The starting design was a 68-residue minibinder that laid its second strand alongside a strand of the target, a TIGR03089 family protein from Arthrobacter, and rested its second helix against a neighbouring loop and helices. No experimental measurements were involved: all structures and binding effects were computational predictions.

Target sequence: MNTTASGALLSGLRTRQATSPALIWYGGSGERIELSGKVLDNWVAKTSNFLVDELDAEPGLRLRLDLPVHWKTLVWVLAAWQTGCTVVLGSPAESGPADVTVSAAMDGAAAAGGAGTVVAVALGALELSFPADLPAGVVDYAAEVRSYADTYLEEDRPDAGQTALEAAGATRARTLRGTVSYATLGELLGTGGNPGEVLLATGTDLPQVLEGAVAAWAAGGAVVLAGADVEPDEKVLASERVTKRLEA

Starting binder sequence: MITEENREILREAAENNSTVRLRTEDDFDGTVTIPKSASDDGDAEEIYERLIYASADDDEEPELEIVD

Along the paired strands, binder Asp27, Asp29 and Thr31 made backbone hydrogen bonds with target Ser36, Glu34 and Arg32, respectively. Binder Asp26 formed a salt bridge with target Lys38, and binder Phe28 lay against target Ile33, Leu35 and Val39. Binder Val32, Arg50 and Leu51 gathered around Leu126 in the target loop, while binder Tyr53, Ala54 and Ala56 met target Trp43.

The first mutant carried p.Asp29Thr, replacing a strand residue that bonded to the backbone of target Glu34 while holding a like charge near it. It came out behind the starting design in the prediction and could not be placed on the target with confidence. Removing a charge repulsion might have been expected to help, and the contacts did not explain the loss.

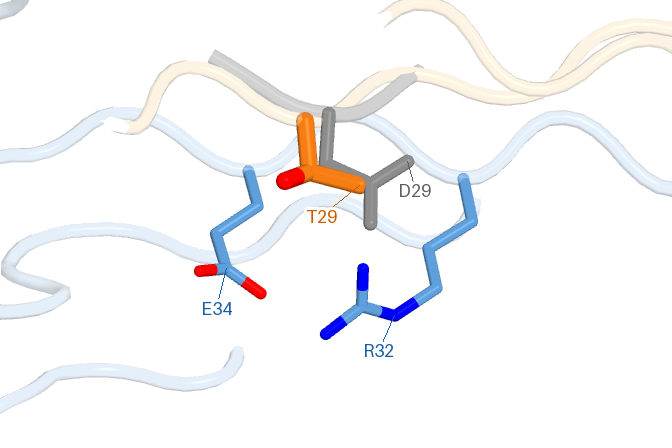
Replacement p.Asp29Thr near target Arg32 and Glu34, with the old side chain gray, the new one orange and target residues blue. Here and below, any dashes link polar atoms that lie close in one sampled model; a bond that most other predictions lack is treated as absent in the text.

In the binder helix, p.Arg50Ala shortened a side chain that leaned on target Leu126 and Leu128. The mutant was about level with the starting design by the score and was not kept. Alanine still touched both leucines, and binder Ile47 now reached Leu126, although binder Phe28 lost target Leu35. The charged tip of the arginine therefore seemed dispensable here.

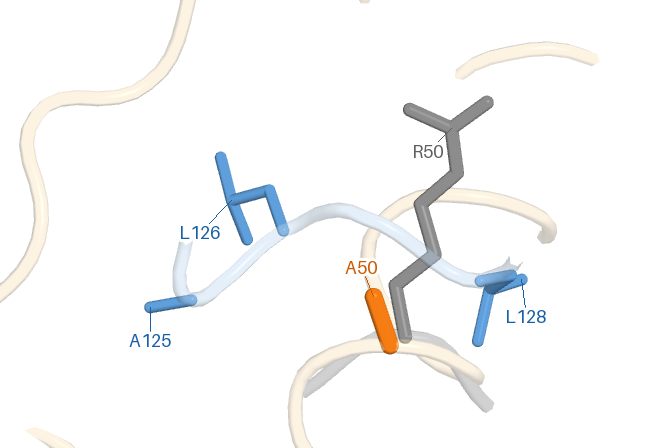
Replacement p.Arg50Ala beside target Ala125, Leu126 and Leu128.

The pair p.Glu46Ala/p.Leu51Lys altered the same helix, where Glu46 grazed target Leu128 and Leu51 sat against target Leu126. This mutant was inferior by the score, and no reliable binding arrangement emerged. A charged lysine may have suited the hydrophobic surface of Leu126 poorly, but neither replacement was tested alone.

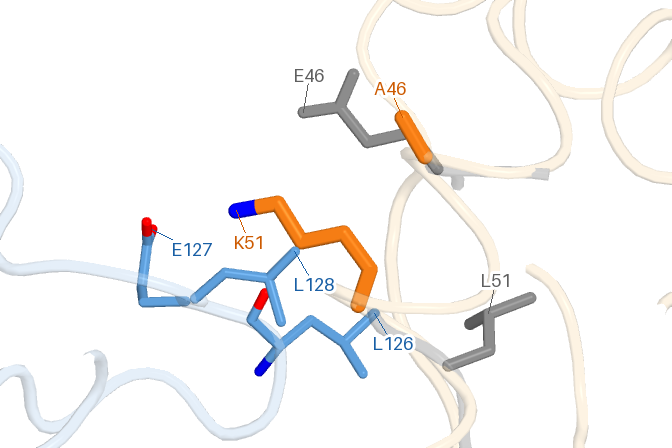
Replacements p.Glu46Ala/p.Leu51Lys laid onto the earlier design's pose, near target Leu126, Glu127 and Leu128.

With p.Val32Gln, a polar amide took the place of a strand valine that also touched target Leu126. The prediction put it behind the starting design. Its position on the target was uncertain, so new contacts could not be read. Valine is nonpolar and favors strands, and giving up either property could have been responsible.

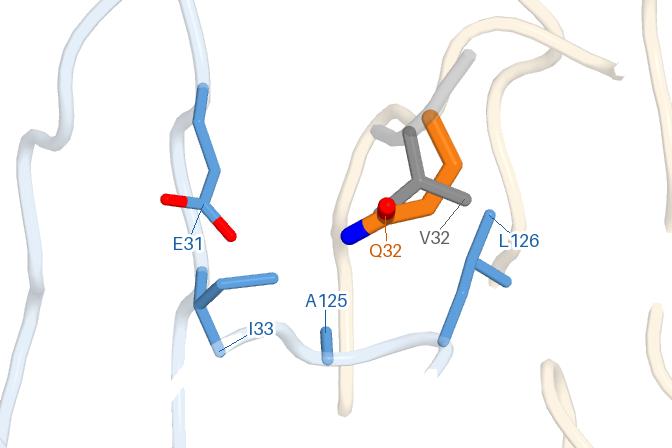
Replacement p.Val32Gln with target Glu31, Ile33, Ala125 and Leu126.

Next, p.Asp27Gly removed the side chain of a strand residue that contacted target Thr19 and paired with the backbone of target Ser36. The mutant came out ahead in the prediction and became the working design. Glycine kept the Ser36 bond and gave up Thr19, while binder Asp29 settled against target Glu34. Less bulk or greater backbone freedom may have let the strands fit more closely.

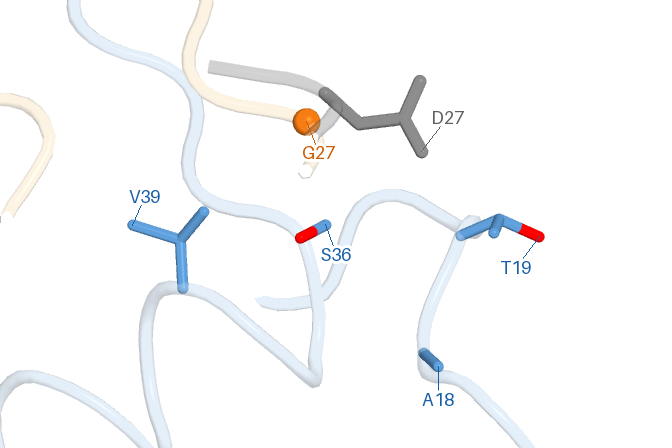
Replacement p.Asp27Gly among target Ala18, Thr19, Ser36 and Val39.

On that background, p.Asp29Ser/p.Glu49Arg changed both the strand partner of target Glu34 and a helix residue resting on target Leu128. By the score, the result was inferior to the working design. Ser29 retained only the backbone bond, and Arg49 scarcely reached Leu128. Binder Ile52 and Tyr53 gained hydrogen bonds to target Arg146, and Tyr53 added one to target Ala142 while leaving Val145. Those bonds apparently did not offset the looser packing, though either replacement could have caused the loss.

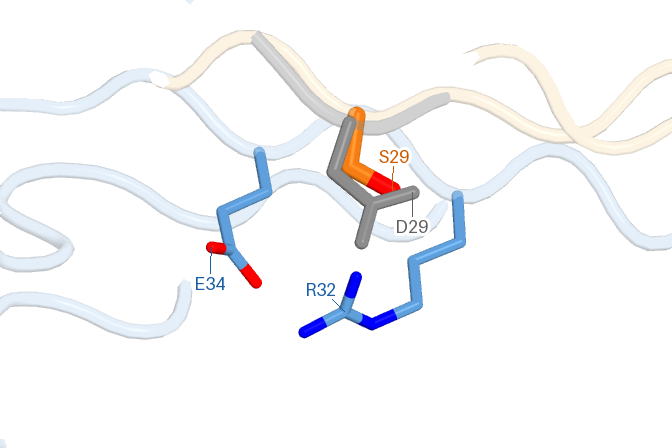
Replacement p.Asp29Ser opposite target Arg32 and Glu34.

The helix mutant p.Glu49Gln/p.Leu51Met exchanged residues that touched target Leu128 and Leu126, respectively. It finished roughly even in the prediction, leaving the working design unchanged. Gln49 had no lasting target contact and Met51 only brushed Leu126, which suggested that close packing at these positions was not essential.

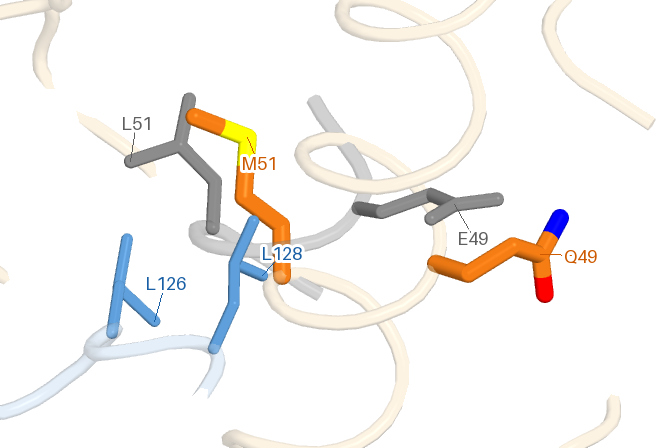
Replacements p.Glu49Gln/p.Leu51Met near target Leu126 and Leu128.

Back on the strand, p.Thr31Asp put an acid where threonine paired with the backbone of target Arg32. The score was essentially unchanged, and threonine stayed. Aspartate made the same bond without forming a salt bridge to the arginine, consistent with a position that worked mainly through its backbone.

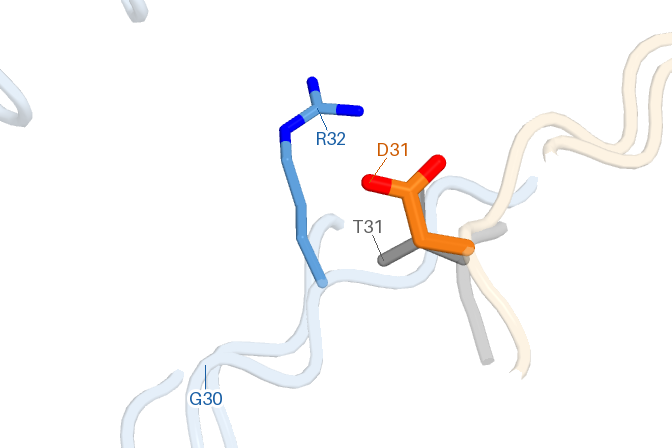
Replacement p.Thr31Asp beside target Gly30 and Arg32.

The replacement p.Asp29Tyr introduced an aromatic ring where aspartate lay against target Glu34 and bonded to its backbone. This mutant came out far behind in the prediction, with no trustworthy placement on the target. Bulk alone was an unlikely explanation, since the much smaller threonine had also lost ground.

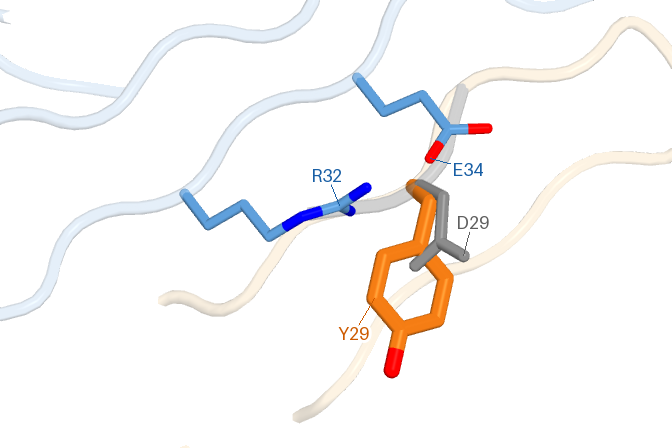
Replacement p.Asp29Tyr across from target Arg32 and Glu34.

Near the end of the binder helix, p.Ala54Leu enlarged a residue whose only steady contact in the working design was a backbone hydrogen bond to target Trp43. It was far superior by the score and joined p.Asp27Gly in the working design. Leucine preserved that bond and reached target Ile33, Trp71 and Ala125, although binder Leu51 slipped off target Leu126. The branched side chain probably filled a hydrophobic pocket that alanine had left largely empty.

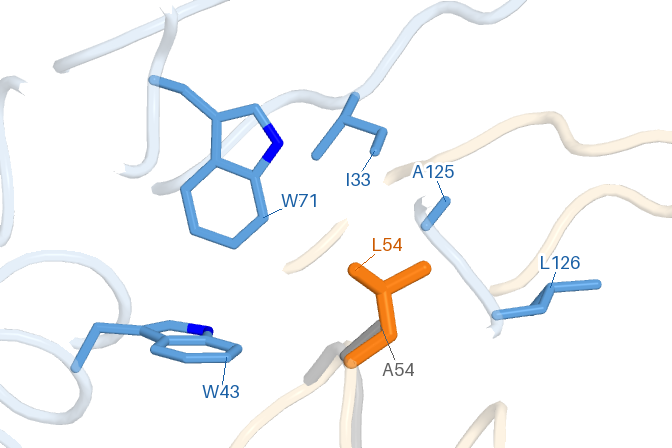
Replacement p.Ala54Leu amid target Ile33, Trp43, Trp71, Ala125 and Leu126.

The mutant p.Asp29Glu lengthened the acid lying against target Glu34 by a single methylene group. It fell behind the new working design in the prediction. The backbone bond and the nearby like charge remained, but the packing against Glu34 disappeared. Binder Phe28 also lost target Leu35, while binder Leu51 regained target Leu126. Negative charge alone was apparently not what made aspartate suitable.

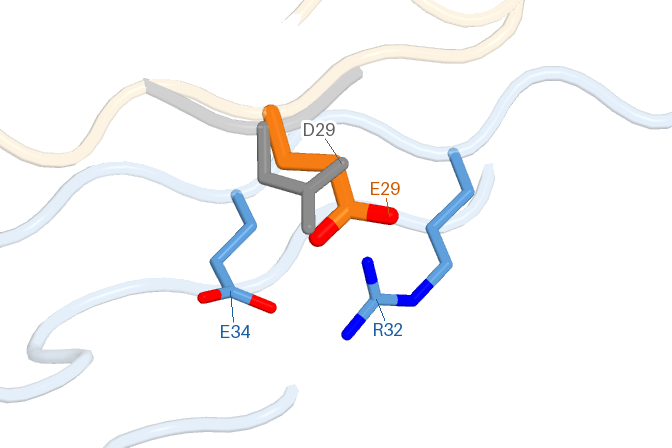
Replacement p.Asp29Glu with target Arg32 and Glu34.

In p.Pro35Trp/p.Arg50Glu, the outgoing loop proline had only skimmed target Leu126, whereas the arginine touched Leu126 and Leu128 and by now hydrogen-bonded to the Leu126 backbone. The combination proved inferior by the score. Trp35 found no stable partner, and Glu50 kept both leucine contacts but not the bond. Elsewhere, binder Glu49 lost a salt bridge to target Arg146, and binder Phe28 and Tyr53 left target Leu35 and Leu128, respectively. Since alanine had been tolerated at position 50, the added acid or the loss of the loop proline seemed a likelier cause than the absence of arginine.

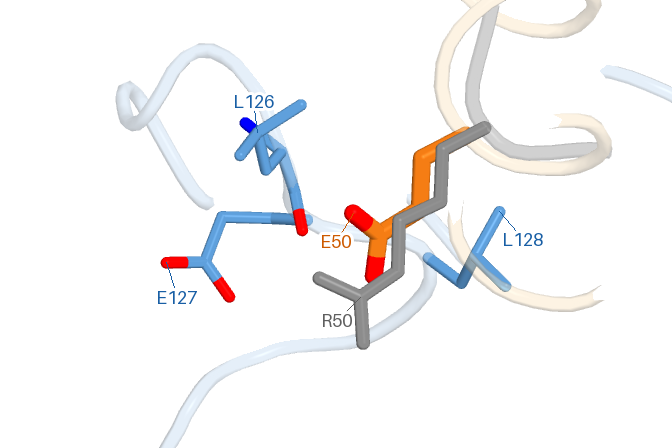
Replacement p.Arg50Glu beside target Leu126, Glu127 and Leu128.

With p.Asp29His, an imidazole ring replaced the carboxylate next to target Glu34. The mutant came out behind in the prediction. Yet histidine kept the backbone pairing and the packing, removed the like charge and added a hydrogen bond to Glu34. The interface contacts did not account for this outcome.

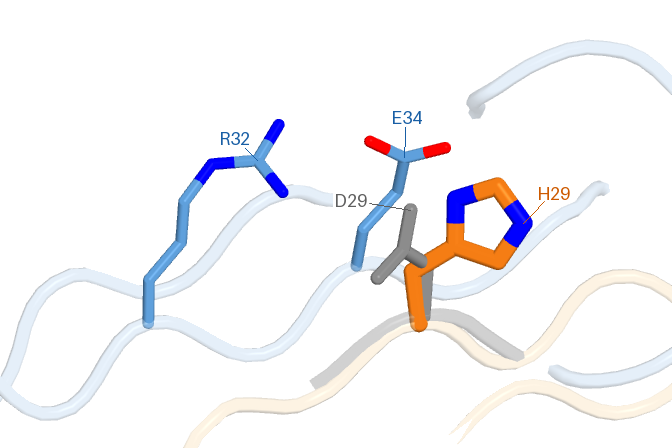
Replacement p.Asp29His facing target Arg32 and Glu34.

The replacement p.Leu54Trp put a larger hydrophobic group where leucine met target Ile33, Trp71 and Ala125 and bonded to Trp43. It was inferior to the working design by the score. Tryptophan held on to Ile33 and Ala125 but lost both Trp71 and the Trp43 bond, even as binder Leu51 returned to target Leu126. The rigid ring was probably too large to seat as leucine had.

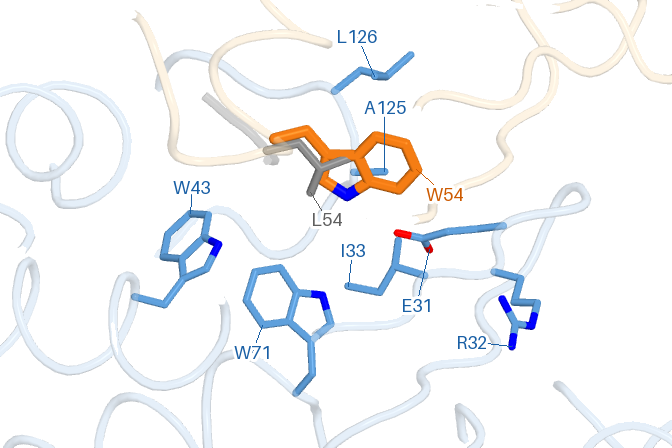
Replacement p.Leu54Trp with target residues including Ile33, Trp43, Trp71 and Ala125.

The mutant p.Gly30Leu/p.Ala56Leu enlarged a strand glycine that lightly touched target Arg32 and Ile33 and a loop alanine that rested on target Trp43. It came out ahead in the prediction, and both replacements entered the working design. Leu30 lay against Ile33, and Leu56 spanned target Asn42, Trp43 and Lys46. Binder Leu54 gained packing against Trp43, and binder Leu51 recovered target Leu126. Binder Tyr53 traded target Trp43 and Val145 for a hydrogen bond to the Ala142 backbone, and binder Glu49 lost its salt bridge to target Arg146. Broader nonpolar coverage was the likely benefit, though it could not be assigned to either leucine alone.

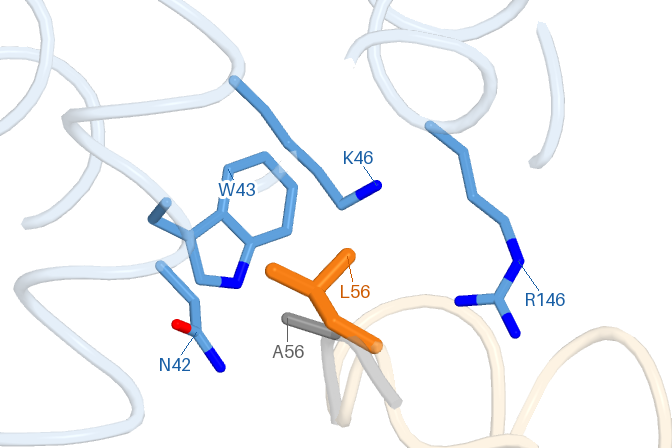
Replacement p.Ala56Leu near target Asn42, Trp43, Lys46 and Arg146.

Then p.Leu54Arg placed a long, charged side chain where leucine now contacted target Trp43, Trp71 and Ala125. The score rated it inferior. Arginine kept those contacts and added a hydrogen bond to the Ala125 backbone, while binder Tyr53 regained Trp43 and binder Leu51 lost target Leu126. The cost of burying a charge in nonpolar surroundings probably outweighed the extra bond.

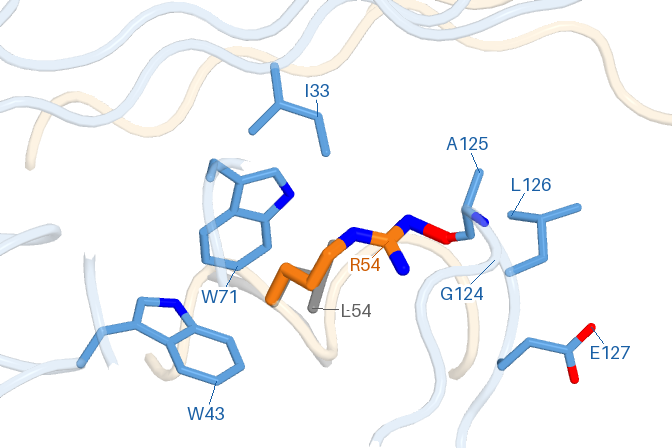
Replacement p.Leu54Arg among target residues including Trp43, Trp71 and Ala125.

The replacement p.Asp41Glu extended a binder loop residue that had no persistent contact with the target. It was on a par with the working design in the prediction and was not adopted. Glutamate likewise stayed clear of the target, which presumably explained the lack of effect.

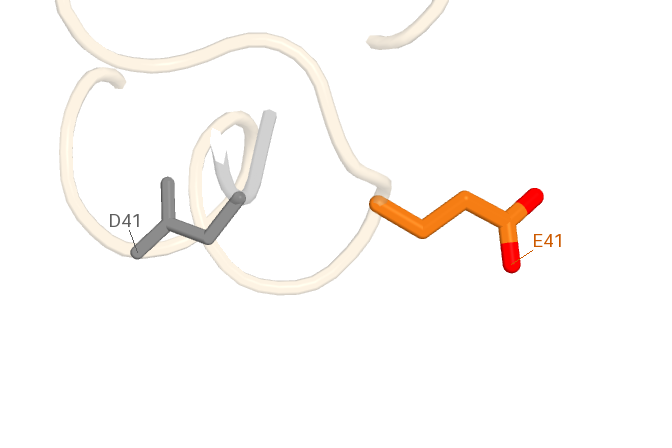
Replacement p.Asp41Glu, with the old binder laid onto the new pose and no target residue near enough to draw.

The best design overall carried p.Asp27Gly/p.Gly30Leu/p.Ala54Leu/p.Ala56Leu. It was far superior to the starting design by the score, and its interface was predicted with confidence.

Final binder sequence: MITEENREILREAAENNSTVRLRTEDGFDLTVTIPKSASDDGDAEEIYERLIYLSLDDDEEPELEIVD

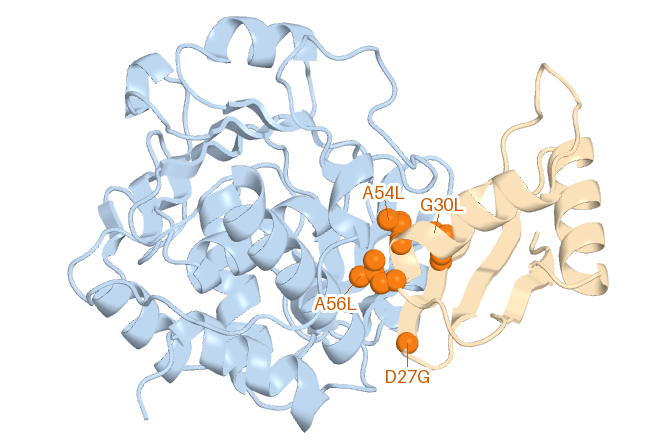
The final complex, with the target pale blue, the binder pale orange and side chains that differ from the start as orange spheres.

Taken together, the predictions favored a binder that paired its backbone with target Arg32, Glu34 and Ser36 and covered the adjoining surface with medium-sized hydrophobic side chains. The clearest preference was for leucine at binder position 54, against target Trp43, Trp71 and Ala125. Leucines at binder positions 30 and 56 were favored as a pair, glycine was preferred to aspartate at 27, and aspartate outperformed every alternative tried at 29 despite its acidic neighbour. Binder Val32, Arg50 and Leu51 enclosed target Leu126, with some latitude at 50 and 51. Binder Asp26 and Asp58 formed salt bridges with target Lys38 and Arg146, and binder Phe28 and Tyr53 supplied aromatic packing, but these positions were never varied. The predictions argued against tryptophan or arginine at 54, glutamine at 32 and replacing Asp29, and, less certainly because they came in double mutants, against glutamate at 50 or lysine at 51.